Engineer: The target is a DUF4123 domain-containing protein from Sphingobacteriales.

Target sequence: MTQLDYFFTHPNGTTESYQLIRFALQEPWRIILEGEYLGSVEKVGEEWRQLSGGDLDTAFFNGITTFIESQHFNSLPNEILSRWPKLVQEVVMRSDQEYLVICREGIHFEHFYRIFTRFVPLMLKDEWPVTFQVYNHDFSEDFNAIMNPEKKHRPPAYQAWNA

Starting binder: SAEEKQREVASLLAEAAKLLRDNPPEAEETIERLEKIRKEAFKVLISDIKDGAFTNEEKGEILLFLEYAVYDAREKRRQ

In silico complex, binder last:
């Protein structure tokens, strides 16, 4: 189960804390307010849509989908590319928990294995495990790495789901 | 208990299936009843912490069925 905390300020100036949850990968995000399941949204291709619940105000819907898109797991491909621009050719996000990494031609792949496994855990900010499938340039060698997050700087969110 | 939660969810899914079989799916009342079933199922599934009645994958699949049922009904109603 994955949980995000989203704060929305209504036109009257009131701010409410929503929880966005998924039980497993590639599921809709379920929108919860104080334990009540209001509805769900998902991204299909490049577009977001609401699957369930009553009509969401456009500003609220856009706020939620923008917030989900801005999460660290969506930016991680570019961060990896920026960290190792001479070693990594491409990073593909398959989900918020699964990434493909394709190395450049001419690198020492076992050396990259040691660098990647040592330093990529320090780049993870999400509270869930992340899987990397790493290939050399021609896919003749690979390794799979399951990375647990580093010890948290603060406890996980203790929202209504901490029961 | 795990068995009680499994029976409750099975009953909710059976109710949803019967509703879709016996009623026009695009009717507003059908959609409202599906939404109620979705919310009731969510309450059972999120409360399933200690009993282990469902895996997280199973919880997601159950909710996804109900969520798509609502979505499909609303798409048909657009006519």
């Amino acid at each position: 189960m994955t949980q995000l905390d989203y704060f929305f300020t209504h036109p009257n100036g009131t701010t409410e804390s929503y929880q966005l949850i998924r039980f497993a990968l590639q599921e809709p995000w379920r929108i919860i307010l104080e334990g009540e399941y209001l509805g769900s949204v998902e991204k299909v291709g490049e577009e977001w849509r609401q699957l369930s619940g009553g009509d969401l105000d456009t500003a609220f819907f856009n706020g939620i989908t923008t917030f989900i898109e801005s999460q660290h797991f969506n930016s991680l491909p570019n961060e990896i590319l920026s960290r190792w621009p001479k070693l990594v050719q491409e990073v593909v996000m398959r989900s918020d928990q699964e990434y493909l990494v394709i190395c450049r031609e001419g690198i020492h792949f076992e050396h990259f294995y040691r660098i990647f496994t040592r330093f990529v855990p320090l780049m993870l900010k999400d509270e869930w495990p992340v899987t990397f499938q790493v290939y050399n340039h021609d896919f003749s060698e690979d390794f799979n790495a399951i990375m647990n997050p580093e010890k948290k700087h603060r406890p996980p969110a203790y929202q209504a789901w901490n029961a | 208990s795990a068995e009680e939660k499994q029976r409750e969810v099975a009953s909710l899914l059976a109710e949803a299936a019967k509703l879709l079989r016996d009623n026009p799916p695009e009717a507003e009342e059908t959609i409202e009843r599906l939404e109620k079933i979705r919310k009731e199922a969510f309450k059972v599934l999120i409360s399933d912490i200690k009993d282990g009645a469902f895996t997280n994958e199973e919880k997601g699949e159950i909710l996804l069925f109900l969520e798509y049922a609502v979505y499909d009904a609303r798409e048909k109603r657009r006519q």

Analyst: All structures and binding outcomes here are computed predictions, not measurements.

Engineer: N56->D in the binder would impair recognition of the target. True?

Analyst: Not true; predicted recognition improves. On helix 3, either residue rests against the target's F23, but aspartate adds a hydrogen bond to the backbone of target M1, which may explain the gain. This candidate becomes the working design.

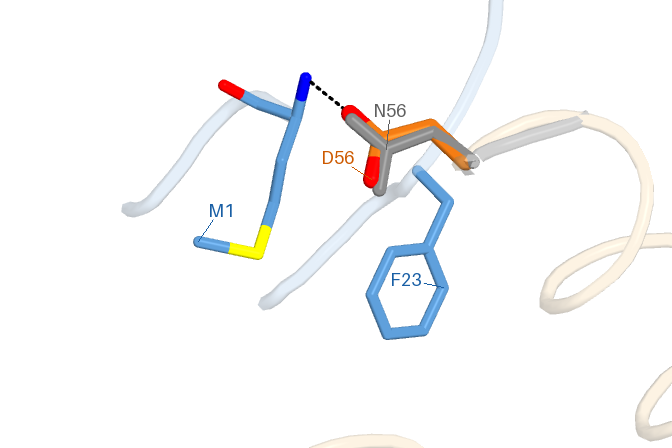
N56->D near target M1 and F23, with the old side chain gray, the new one orange and target residues blue. In every panel, a dashed line is a polar contact in that particular model; the text follows the consensus of the predictions, so the two can differ.

Engineer: How does L64->R affect affinity?

Analyst: It has no discernible predicted effect. This helix 3 position trades leucine's contact with target P28 for a salt bridge to target E27, and binder E67 and Y68 gain some packing. The gains and loss may cancel, and L64 stays.

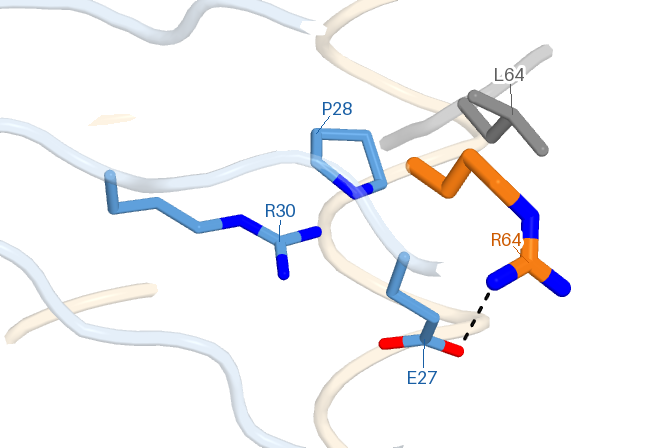
L64->R beside target E27, P28 and R30.

Engineer: The F42->P candidate and the working design bind about equally. True or false?

Analyst: False; it is predicted to bind far worse. F42 on helix 2 lies against the target's I32 and Y37, and the candidate has no reliable placement. Proline removes the aromatic surface and probably distorts the helix too.

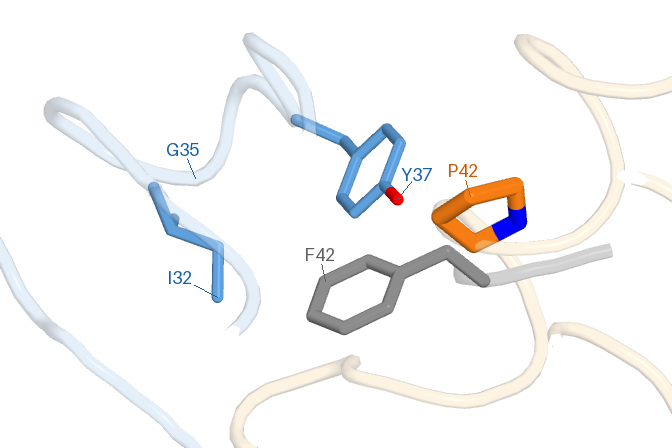
F42->P with target I32, G35 and Y37.

Engineer: Is binding enhanced by L63->D?

Analyst: No, modelled binding is greatly diminished. L63 on helix 3 nestles against target F23 and R30. With aspartate the arrangement is uncertain, but a short, charged group likely suits this packing site poorly, even near an arginine.

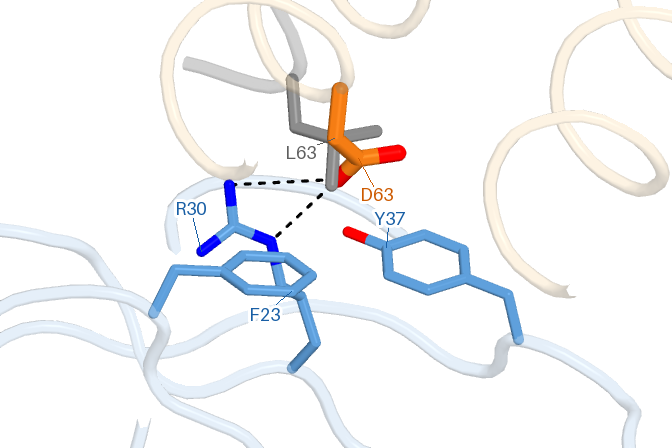
L63->D among target F23, R30 and Y37.

Engineer: True or false: E35->Q/R74->K binds less tightly than the working design.

Analyst: True, as predicted here. E35 on helix 2 and R74 on helix 3 both hydrogen-bond to the backbone of target G53. Glutamine keeps no stable contact, lysine only grazes G53, and binder R38 and Y71 lose some packing. The two replacements' effects cannot be separated.

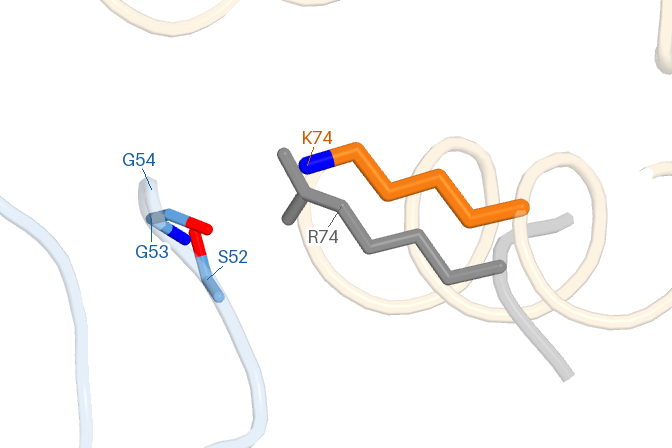
R74->K near target S52, G53 and G54.

Engineer: Y68->N would impair recognition. Is that so?

Analyst: Yes, computed recognition is impaired. From helix 3, Y68 hydrogen-bonds to target E42 and leans on target L51. Asparagine merely brushes the target's R49 and L51, so it seems too short for either job.

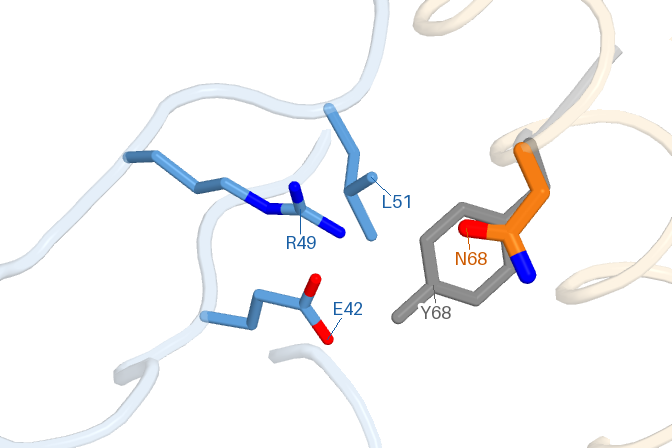
Y68->N with target E42, R49 and L51.

Engineer: What does E67->A do to affinity?

Analyst: Predicted affinity falls steeply. E67 on helix 3 forms a salt bridge with target R30, hydrogen-bonds to target Y37 and touches target S52. Alanine can supply neither polar interaction, which may be why no dependable complex emerges.

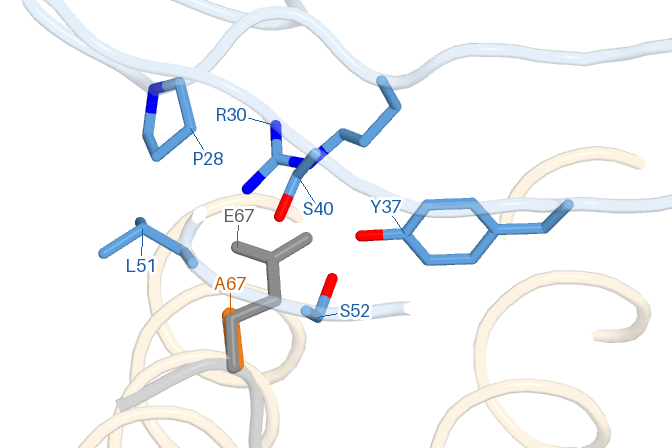
E67->A, laid onto the earlier design's pose, with target R30, Y37 and S52.

Engineer: Would I46->V bind about as well as the working design?

Analyst: No, it is expected to bind worse. I46 on helix 2 reaches target F23, whereas valine makes no consistent contact. Both are hydrophobic, so the extra carbon's reach appears to matter.

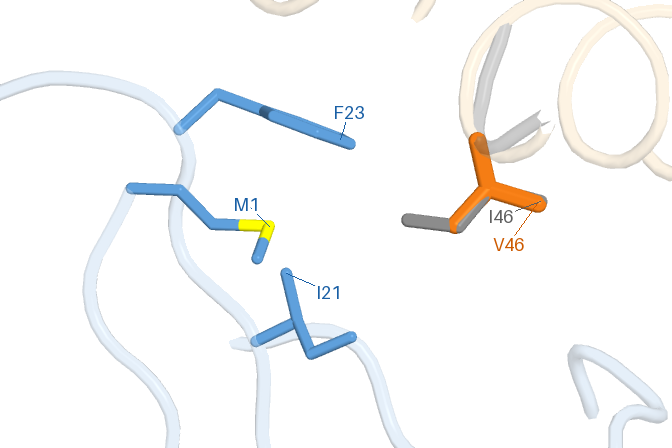
I46->V near target M1, I21 and F23.

Engineer: Does E67->D enhance binding?

Analyst: No, predicted binding is sharply diminished, and the binder cannot be placed with confidence. Aspartate keeps the charge but is one methylene shorter. Together with the alanine result, this suggests that engaging target R30 and Y37 takes both a carboxylate and glutamate's length.

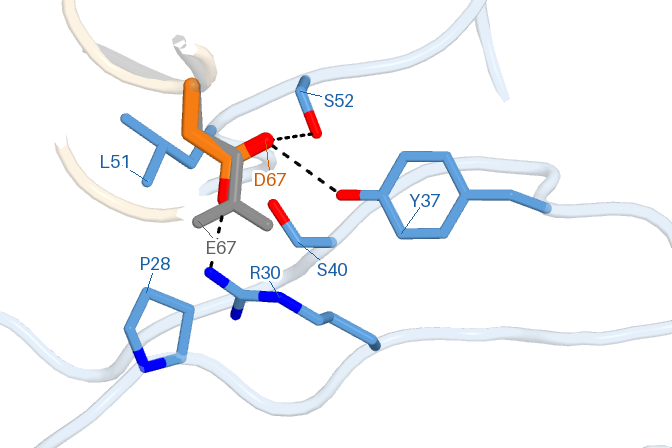
E67->D with target R30, Y37, S40 and S52.

Engineer: True or false: E67->D/Y71->H binds less tightly than the working design.

Analyst: True, far less tightly in the prediction, with no trustworthy pose. Besides shortening E67, it removes a helix 3 tyrosine that hydrogen-bonds to target R49 and lies against target L51. E67->D alone is already very damaging, so histidine's own effect is unknown.

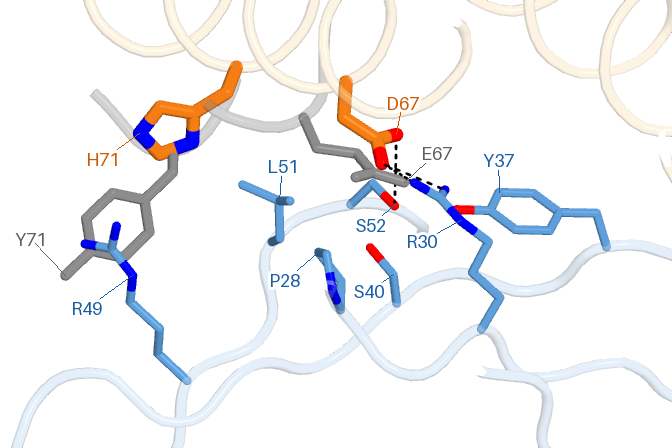
E67->D/Y71->H with target R30, Y37, R49 and L51.

Engineer: G60->M/R74->K would impair recognition. True?

Analyst: True, modelled recognition is severely impaired, leaving the complex ill-defined. G60 on helix 3 sits just within reach of target F23, E27 and R30, so methionine may not fit. R74's bond to target G53 is also at risk, and neither replacement is tested alone.

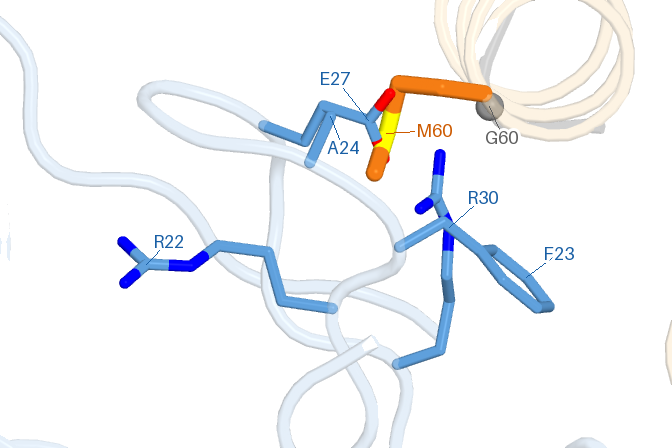
G60->M, laid onto the earlier design's pose, with target F23, E27 and R30.

Engineer: Evaluate the effect of L64->S/V70->I on affinity.

Analyst: Predicted affinity increases. On helix 3, serine exchanges leucine's contact with target P28 for a hydrogen bond to target R30, while isoleucine rests on target S52 as valine does. Binder R38 gains a bond to the backbone of target Y37, and binder I46 now meets target Y158 and W161. Neither replacement can take sole credit, and both join D56 in the working design.

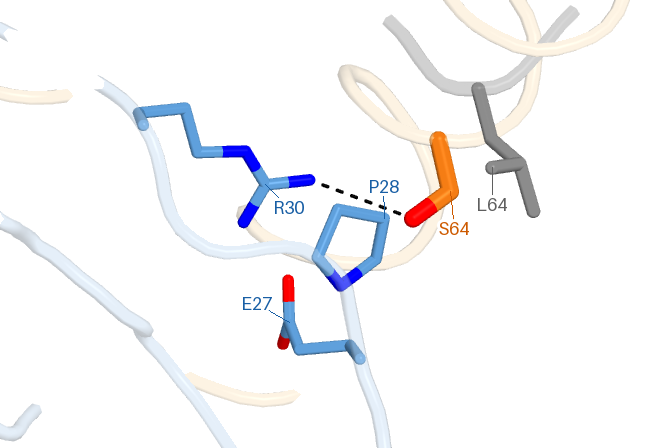
L64->S beside target E27, P28 and R30.

Engineer: I49->F/Y68->P and the working design bind about equally. True or false?

Analyst: False; computed binding is far worse, with no settled placement. I49, in a binder loop, touches target Y158, where phenylalanine might be too bulky. Proline removes the Y68 side chain that engages target E42 and L51, and could kink helix 3. Either or both may be responsible.

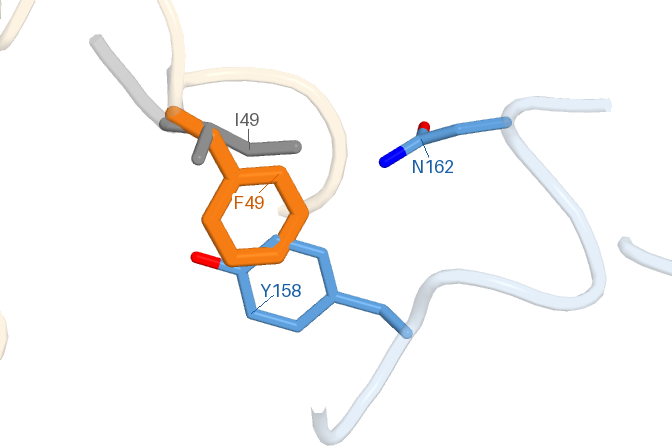
I49->F, laid onto the earlier design's pose, with target Y158 and N162.

Engineer: Is binding enhanced by R74->T?

Analyst: No, it is predicted to diminish. Arginine's hydrogen bond to the backbone of target G53 disappears, and threonine finds no lasting contact. It is probably too short to span the gap.

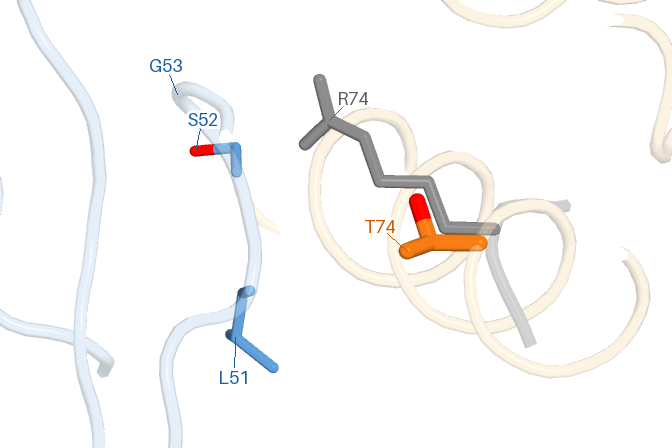
R74->T near target L51, S52 and G53.

Engineer: True or false: R38->A binds less tightly than the working design.

Analyst: False; it is predicted to bind more tightly. R38 on helix 2 bonds to the backbone of target Y37 and L38 and lies against target Y37 and S52, while alanine hardly reaches Y37. Binder E35 gains contact with target S52, and binder L63 loses target F23. These contacts do not readily explain the improvement. The replacement is kept.

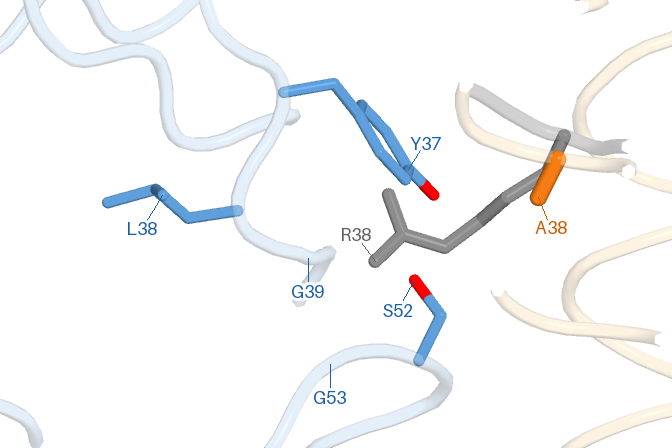
R38->A with target Y37, L38 and S52.

Engineer: Which design is best overall?

Analyst: The one carrying R38->A/N56->D/L64->S/V70->I. It is predicted to bind far better than the starting binder, and its interface is modelled with confidence.

Final sequence: SAEEKQREVASLLAEAAKLLRDNPPEAEETIERLEKIAKEAFKVLISDIKDGAFTDEEKGEILSFLEYAIYDAREKRRQ

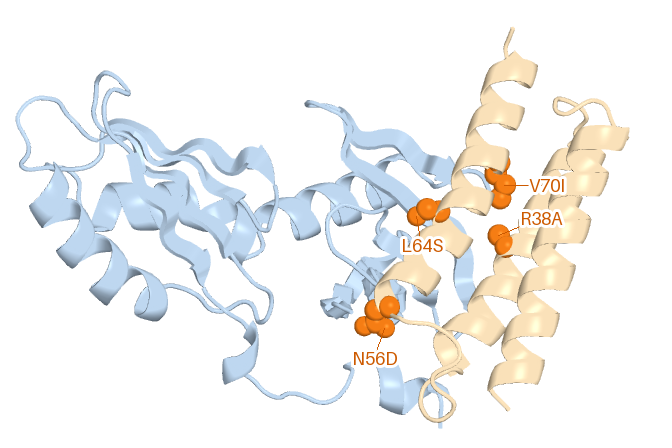
The whole final complex, with the target pale blue, the binder pale orange and side chains that differ from the start as orange spheres.

Engineer: What does this target want from a binder?

Analyst: The predictions favor a helix 3 built around glutamate at 67, which reaches the target's R30, Y37 and S40. They also favor tyrosine at 68 for target E42 and L51, and a long arginine at 74 for the backbone of target G53. Binder Y71 and E35 bond to target R49 and G53 respectively, though neither is changed alone.

Hydrophobic side chains are favored at binder positions 42, 46 and 63. Phenylalanine and isoleucine together cover the target's F23, I32, Y37, Y158 and W161, while leucine lies against its R30. Around these, the predictions prefer aspartate at 56, alanine at 38, and serine at 64 paired with isoleucine at 70.

They disfavor shortening binder residues 46, 67, 68 or 74, putting aspartate at 63, and placing proline in the contact helices. Added bulk at 49 or 60 is also suspect, though that evidence comes only from paired replacements.